User: The target is an HNH domain-containing protein from Rhodococcus sp. 1163, possibly just one domain of it, and the binder is a nanobody.

Target: MLSVSFGDVEHIKPKSKFPDEVVKWSNLTLACQRCNNAKLDYYSDVESILNPYIDDPLDHLIFAGDLIYHKPGSVMGYTTVSQLKLSRLELVAARRRRLDLIATQLRNIEVAPNCEIASTLREMLLDDYKSGEFRNSVRSILSMHGFPATELDDSPVIV

Starting nanobody: QVQLQESGGGLVQPGGSLRLSCAASGSISSYVFTGWYRQPPGKQREWVATILSSGKTFYADSVKGRFAISRDNAKNTVYLQMNDLKPEDTAVYYCNAVDQYEESWGQGTQVTVSS

Folding the sequences together gives this model.
Amino acid sequence: MLSVSFGDVEHIKPKSKFPDEVVKWSNLTLACQRCNNAKLDYYSDVESILNPYIDDPLDHLIFAGDLIYHKPGSVMGYTTVSQLKLSRLELVAARRRRLDLIATQLRNIEVAPNCEIASTLREMLLDDYKSGEFRNSVRSILSMHGFPATELDDSPVIV
Amino acid sequence: QVQLQESGGGLVQPGGSLRLSCAASGSISSYVFTGWYRQPPGKQREWVATILSSGKTFYADSVKGRFAISRDNAKNTVYLQMNDLKPEDTAVYYCNAVDQYEESWGQGTQVTVSS
């Protein structure tokens, strides 16, 4: 797969102090070839970079379509965005491509021939959201289209 | 905008079968919905079956188990296999193709199921 969501396994902190954190960061694309260089430069004794096993990204980041911002007052959010360069053009473009596919599915629901087909397409969209990349970016768009929070729950079904 | 042309209609006895074809003048691969509607005598047009570009199929309750829609993108054709036909299946059958920008309809083909 040539998406920005990775095949690479990354350690965020020294193994001796933290469990191995093999993670597809489906809500964030942090472990790519381009993220490896930024991570090497920043490694230290600091727990300032968001760890999806421990931290909730929504407490620290704001997802607005293909853009990501830190929440006001969140040092972890600021550090994560800046040190991992989450706003770099390749990642924004990758998120944009994903959101374009989401937008197409939303339009298909809108123009579906009847309610049964619309409902089926909606279920397929939610399944794609839950299993696909850039989950929090997609969530921000679905929320704007009136999907209730109960359907957009960030359940950690990664077990 | 593609042009759609139905064929395969006709007169058939109850319990019989017909296969409708809908030939498109160009590629239908980008059309997310292709399908069939019918208009019974004196009634409004009603939805019959749809096949998505992914191949997933949907049917009205009145035809489930008796009708099968299929799509051949290489031939730019959509088919409706109609089995175990009943008098209430008598209608003009229309195919259509829909994408996010346009909706195309055929002229219709008559199906008559009569004992």

How does this design sit?

Expert: It covers a mostly helical patch. In CDR1, Val32 touches the target's Asn108, while Phe33 lies against Asn108, Ala112, Pro113 and Leu121. Framework Trp47 meets Asn114 and Ile117, and CDR2's Thr50, Lys56 and Phe58 cover Ile117 and Thr120 between them.

All structures and binding effects here are computed from modelled interfaces, not measured. Numbering is sequential along each chain, and every residue mentioned from 104 upward is the target's. Each variant is compared with its parent, the best design so far.

User: Thr50 rests against the target's Ile117. What would you expect Thr50Ile to do to binding?

Expert: Probably weaken it greatly. No reliable pose emerges, which suggests that a larger side chain fits poorly here, even with a hydrophobic neighbour.

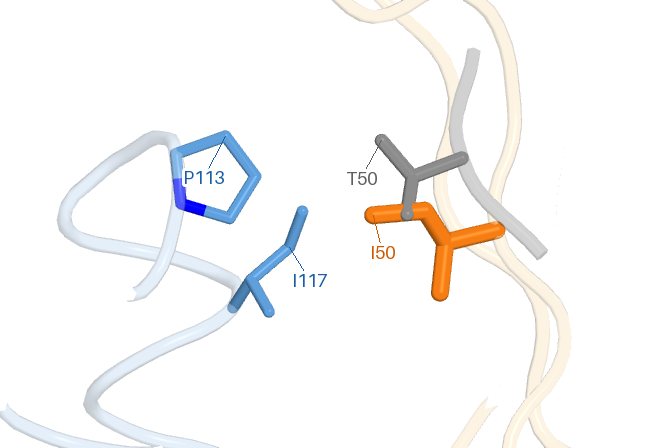
Thr50Ile near the target's Pro113 and Ile117, with the old side chain gray, the new one orange and target residues blue. Here and below, any dashes link polar atoms that lie close in one sampled model; the discussion ignores those that don't recur across predictions.

User: Phe58 covers Ile117 and Thr120. If Phe58Leu is the only difference, does binding stay the same?

Expert: No, it is predicted to decrease, and the pose becomes uncertain. Short, branched leucine may cover this helix surface less well than the ring.

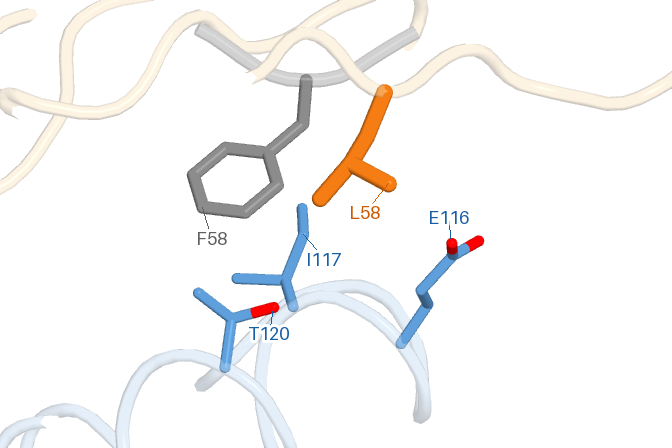
Phe58Leu beside the target's Glu116, Ile117 and Thr120.

User: Should I worry about replacing that same ring through Phe58Met?

Expert: No, predicted binding is about unchanged. In a shifted pose, Met58 keeps both contacts and adds Leu121, while the binder's Tyr37 hydrogen-bonds to Asn114. A long, flexible nonpolar chain can apparently substitute for the ring. The parent stays.

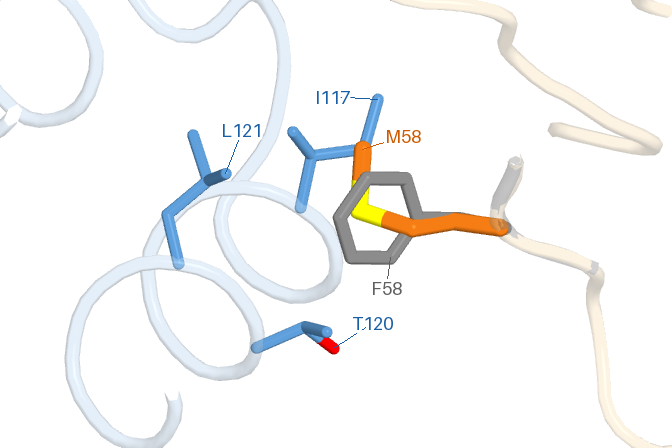
Phe58Met with the target's Ile117, Thr120 and Leu121, the old binder laid onto the new pose.

User: Val32 touches Asn108, Phe58 covers Ile117 and Thr120, and Gln100 in CDR3 grazes Arg107. Does Val32Ile with Phe58Gln and Gln100Trp retain, exceed or fall short of the parent's binding?

Expert: It falls far short in the prediction, with no dependable pose. A polar residue against Ile117 could be costly, but no single mutation can be blamed.

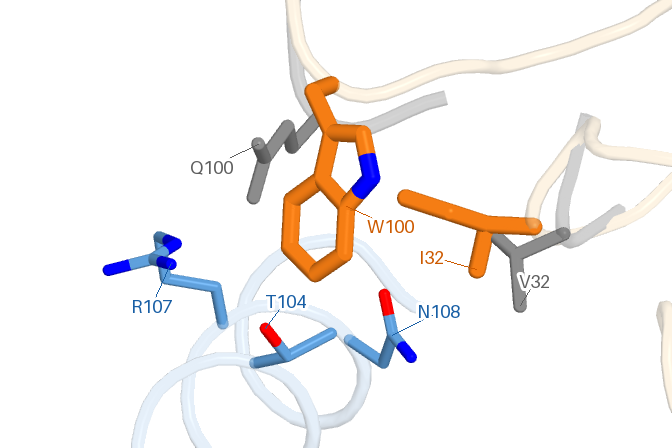
Gln100Trp and Val32Ile near the target's Thr104, Arg107 and Asn108, the variant laid onto the parent's pose.

User: Tyr59, unlike Val32 and Phe58, has no lasting target contact. What would you expect from Val32Arg, Phe58Tyr and Tyr59Arg together?

Expert: Probably little change in strength, so the parent stays. The pose is different, though. Arg32 forms a salt bridge with Asp128 and a hydrogen bond to Ser131. Tyr58 lies along Thr120, Glu123 and Met124 and hydrogen-bonds to Asp127, while Arg59 stays unengaged. The new polar contacts may merely compensate for those given up.

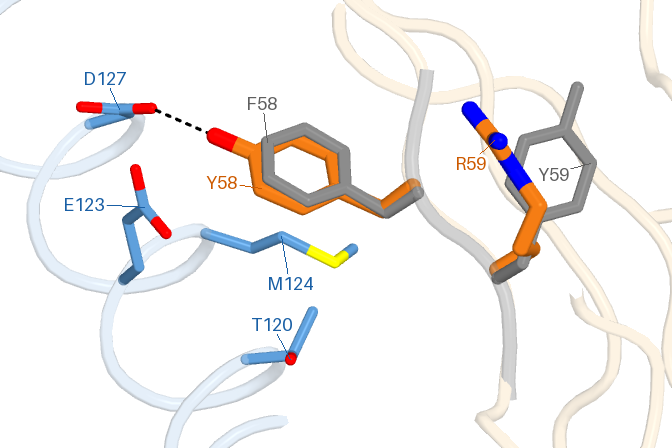
Phe58Tyr and Tyr59Arg with the target's Thr120, Glu123, Met124 and Asp127, the old binder laid onto the new pose.

User: Lys56 leans on Thr120, as Phe58 does. With Lys56Arg, Phe58Tyr and Tyr59Ser, does binding stay the same?

Expert: No, it is expected to decrease, and the model finds no convincing placement. Tyr58 was tolerated in the previous combination, so its effect may depend on its companions.

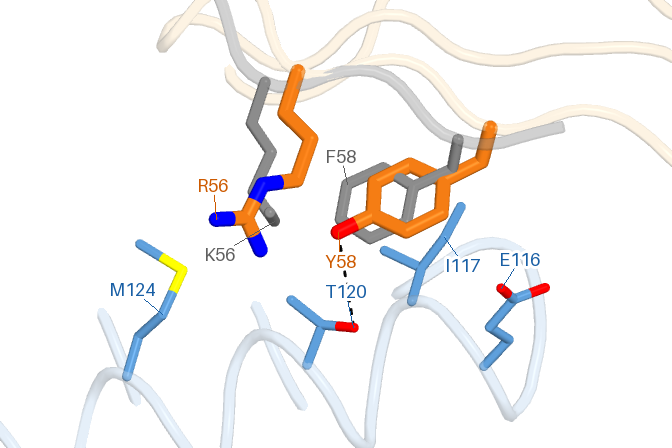
Phe58Tyr and Lys56Arg near the target's Glu116, Ile117, Thr120 and Met124.

User: Tyr59 has no regular partner on the target. Could Tyr59His wreck binding?

Expert: It seems to leave predicted binding alone. His59 finds no partner either, and Lys56 loses Thr120 at no evident cost. The mutation is not kept.

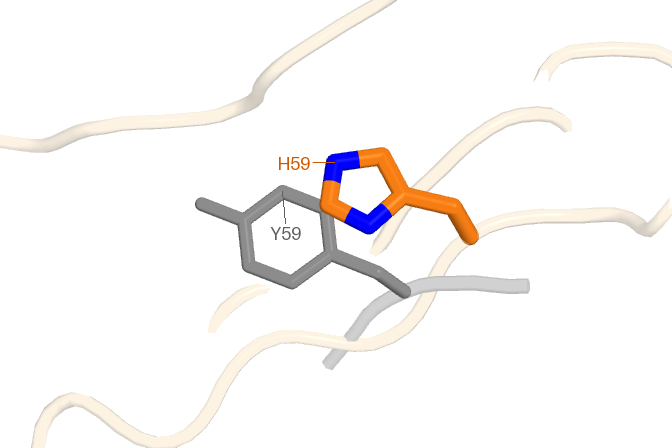
Tyr59His, with no target residue close enough to draw.

User: At that same unengaged position, does Tyr59Trp retain, exceed or fall short of the parent's binding?

Expert: It retains it in the model, and the parent stays. Even this larger ring makes no lasting contact, so position 59 probably lies outside the interface.

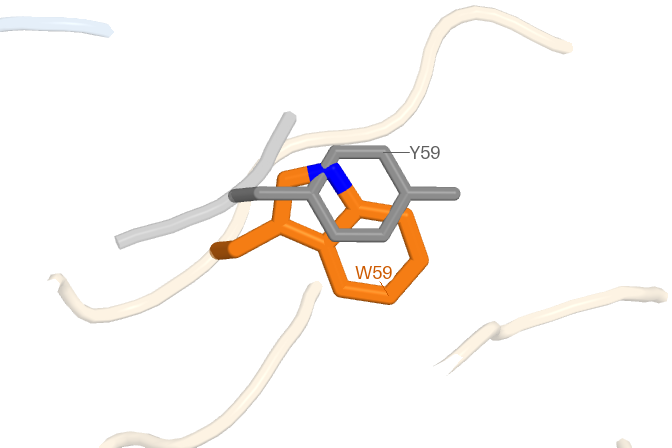
Tyr59Trp, with no target residue near enough to show.

User: Lys56 and Phe58 share Thr120, and Tyr59 is free. What should Lys56Met, Phe58Tyr and Tyr59Phe do?

Expert: Probably weaken binding, and no trustworthy pose appears. Since position 59 accepts other rings, suspicion falls on the changes at 56 and 58, which this variant cannot separate.

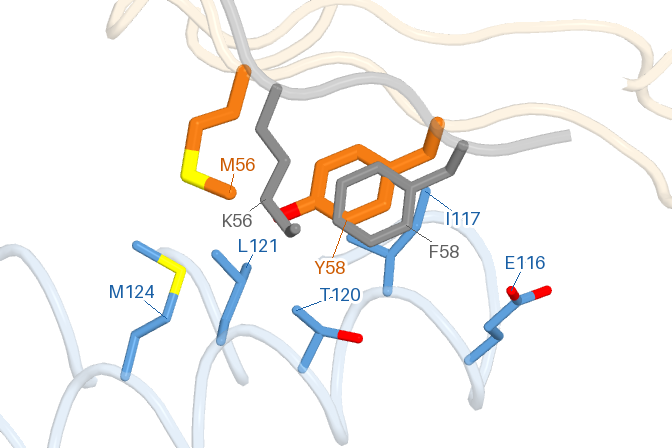
Phe58Tyr and Lys56Met near the target's Glu116, Ile117, Thr120, Leu121 and Met124.

User: Phe33 lies against Asn108, Ala112, Pro113 and Leu121. With only Phe33Ser, does binding stay the same?

Expert: Yes, roughly, according to the prediction. Ser33 loses those contacts, and Val32 and Lys56 lose theirs too, while the binder's Leu52 picks up Thr120. The contacts don't explain why so much loss costs so little. Phe33 stays.

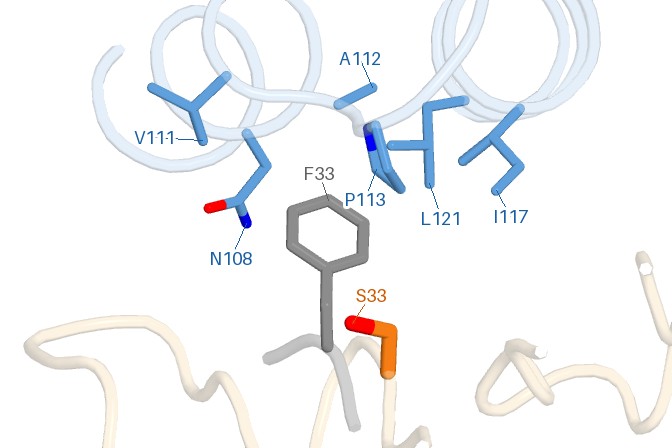
Phe33Ser facing the target's Asn108, Val111, Ala112, Pro113, Ile117 and Leu121.

User: Take that same Phe33, plus Thr50 on Ile117 and Lys56 on Thr120. Should Phe33Gln, Thr50Val and Lys56Ser worry me?

Expert: Yes, binding is predicted to worsen, with no settled pose. Valine, like isoleucine earlier, removes Thr50's hydroxyl. That may matter, but the other mutations could also be responsible.

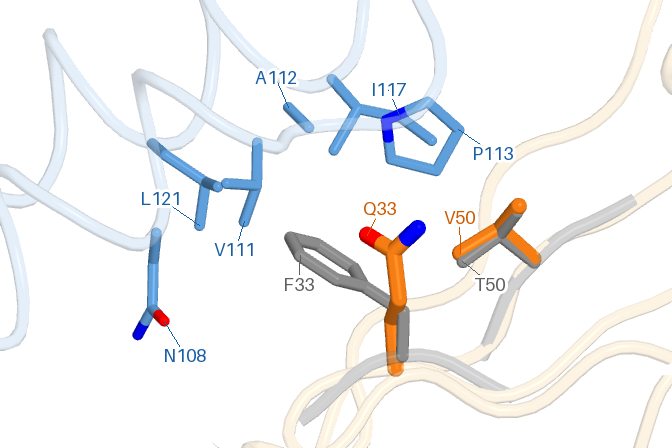
Phe33Gln and Thr50Val near the target's Asn108, Pro113, Ile117 and Leu121, the variant laid onto the parent's pose.

User: Gln100 only brushes Arg107. Does Gln100Tyr retain, exceed or fall short of the parent's binding?

Expert: It exceeds it in the prediction and becomes the new parent. Tyr100 rests properly against Arg107, plausibly because an aromatic ring suits arginine's long chain and flat, charged tip.

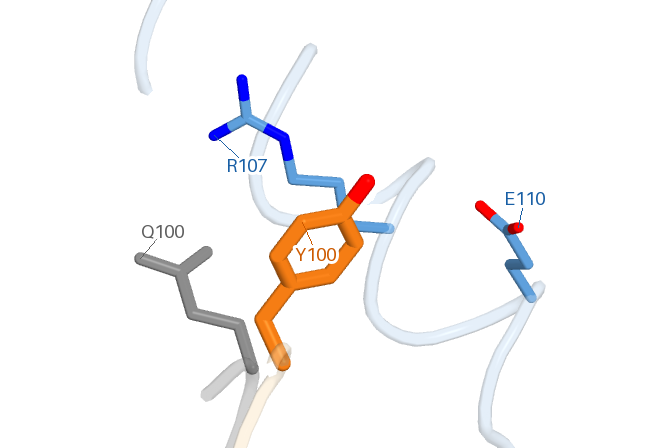
Gln100Tyr beside the target's Arg107 and Glu110.

User: Val32 touches Asn108. What would you expect Val32Ala to do on this new parent?

Expert: Probably weaken binding, so valine stays. Ala32 still reaches Asn108, but perhaps offers it less surface.

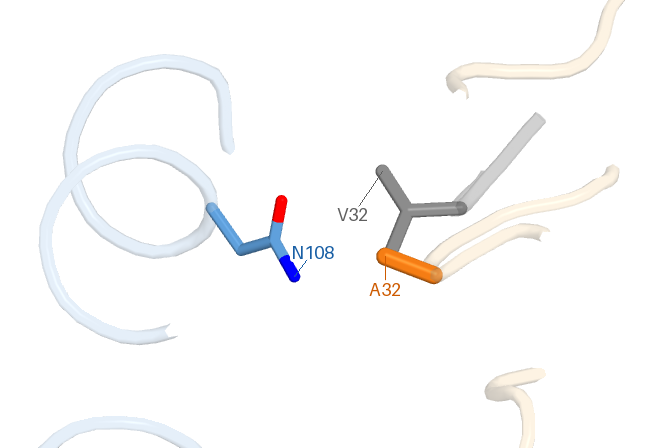
Val32Ala beside the target's Asn108.

User: Tyr100 now lies against Arg107. If Tyr100Gly is the only difference, does binding stay the same?

Expert: No, it is predicted to increase, and this becomes the parent. Gly100 makes a backbone hydrogen bond to Asn108. Elsewhere, Trp47 gains Pro113, Leu52 gains Leu121 and Phe58 gains Glu116. Removing the side chain may let the nanobody settle closer, which seems worth more than the ring's contact.

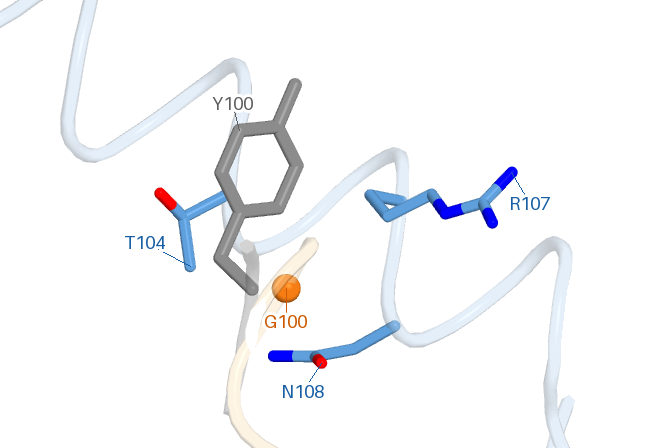
Tyr100Gly near the target's Thr104, Arg107 and Asn108, the old binder laid onto the new pose.

User: Phe33 now touches Asn108, Val111, Ala112, Pro113 and Leu121. Is Phe33Tyr a cause for worry?

Expert: No, modelled binding is about the same. Tyr33 still lies against Asn108, Pro113 and Leu121, and hydrogen-bonds to Val111's backbone. That bond may only repay the cost of taking a hydroxyl out of water. The parent stays.

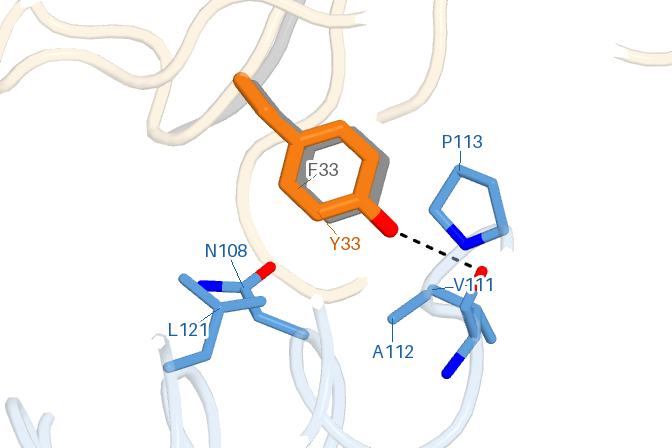
Phe33Tyr with the target's Asn108, Val111, Ala112, Pro113 and Leu121.

User: Phe58 covers Glu116, Ile117 and Thr120. Does Phe58Lys retain, exceed or fall short of the parent's binding?

Expert: It is predicted to fall far short. Lys58 forms a salt bridge with Glu116 and still touches Ile117, but it loses Thr120, and Leu52 loses Leu121. The charge pair apparently cannot replace the nonpolar cover that phenylalanine or methionine gives.

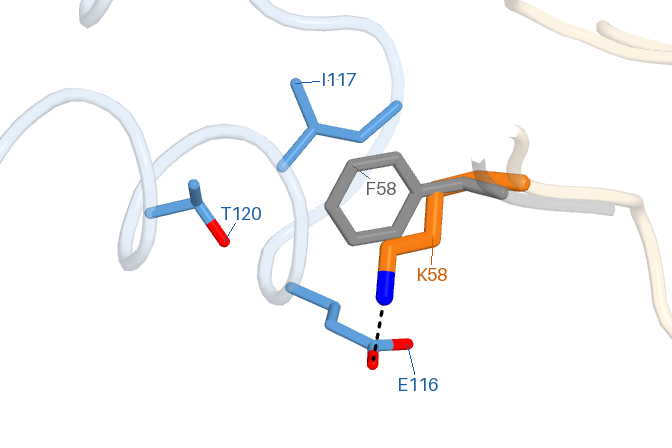
Phe58Lys with the target's Glu116, Ile117 and Thr120.

User: Asp99 skims Thr104 and Asn108, Gly100 bonds to Asn108, and Phe33 keeps its broad contact. What would you expect from Phe33Tyr, Asp99Leu and Gly100Gln?

Expert: Probably much weaker binding. Tyr33 hydrogen-bonds to Asn108's backbone, Gln100 to Arg107, and the binder's Tyr101 to Glu110. However, Leu99 finds no partner, Gly100's backbone bond is gone, Trp47 loses Ile117 and Leu52 loses Leu121. Tyr33 alone was neutral, so the CDR3 changes are the likelier cause, perhaps by unseating the nanobody.

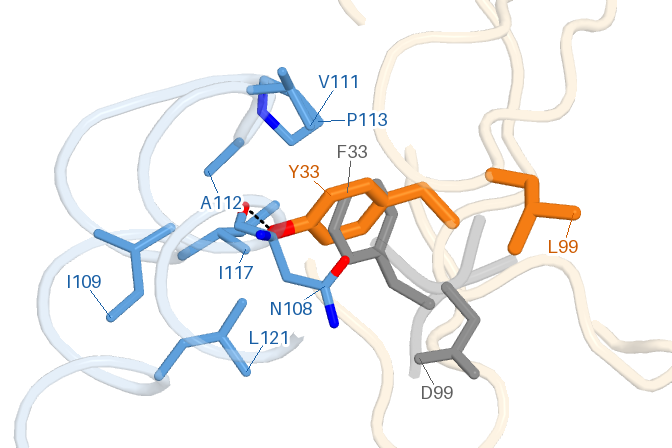
Phe33Tyr and Asp99Leu near the target's Asn108, Val111, Ala112, Pro113, Ile117 and Leu121.

User: Val32 touches Asn108, Phe33 spans Asn108 to Leu121, and Ser54 has no regular contact. With Val32Ala, Phe33Tyr and Ser54Ile, does binding stay the same?

Expert: No, it is expected to increase, and all three are kept. Ala32 still touches Asn108, Tyr33 hydrogen-bonds to the backbone of Asn108, Val111 and Ala112, and Ile54 reaches Met124. That new hydrophobic contact is a plausible source, since Ala32 alone hurt an earlier parent and Tyr33 alone was neutral. But Ile54 is never tested alone, and the mutations may cooperate.

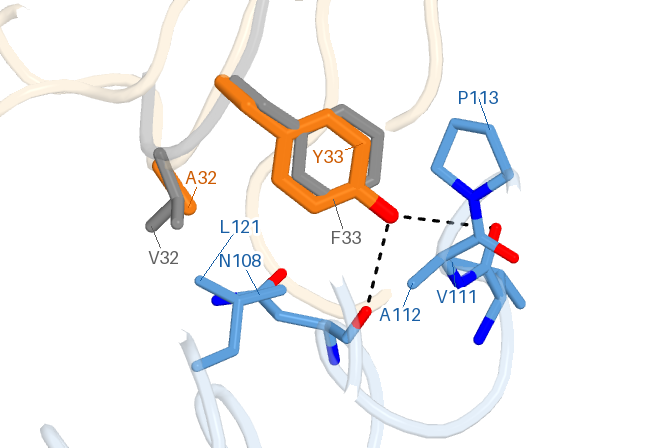
Phe33Tyr and Val32Ala with the target's Asn108, Val111, Ala112, Pro113 and Leu121.

User: Which design is best overall?

Expert: That last variant, which differs from the start by Val32Ala, Phe33Tyr, Ser54Ile and Gln100Gly. Its predicted binding is far better than the starting design's, though confidence in the modelled interface is only moderate.

Final nanobody: QVQLQESGGGLVQPGGSLRLSCAASGSISSYAYTGWYRQPPGKQREWVATILSIGKTFYADSVKGRFAISRDNAKNTVYLQMNDLKPEDTAVYYCNAVDGYEESWGQGTQVTVSS

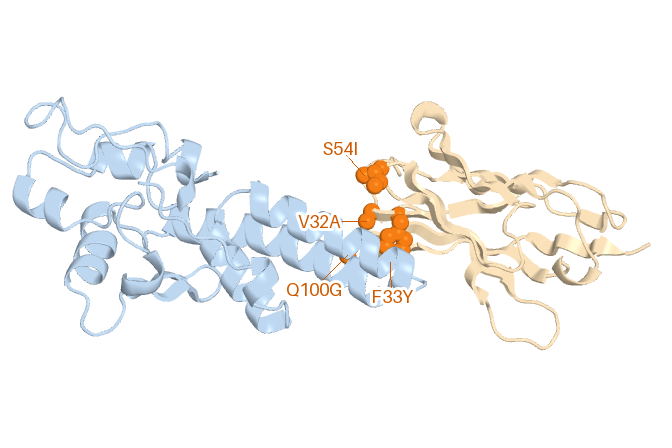
The final complex, with the target pale blue, the binder pale orange and side chains that differ from the start as orange spheres.

User: So what does this target want from a binder?

Expert: The predictions favor largely nonpolar cover over the target's Ile117, Thr120, Leu121 and Met124, supplied by the binder's Trp47, Thr50, Leu52, Ile54 and Phe58. Position 58 suits phenylalanine or methionine, and position 50 does best with its small threonine.

Around the target's Asn108 and the loop at Ala112 and Pro113, they favor a close fit with backbone hydrogen bonds. Glycine is the best residue tried at binder position 100, with Tyr101 against Arg107 in the final design. Tyr33 offers both a ring and a hydroxyl, although it brings no gain alone, and Ala32 is supported only alongside Tyr33 and Ile54. Position 59 offers little.

They argue against isoleucine at 50, leucine or lysine at 58, and adding salt bridges or hydrogen bonds at the expense of the nonpolar contacts along the helix.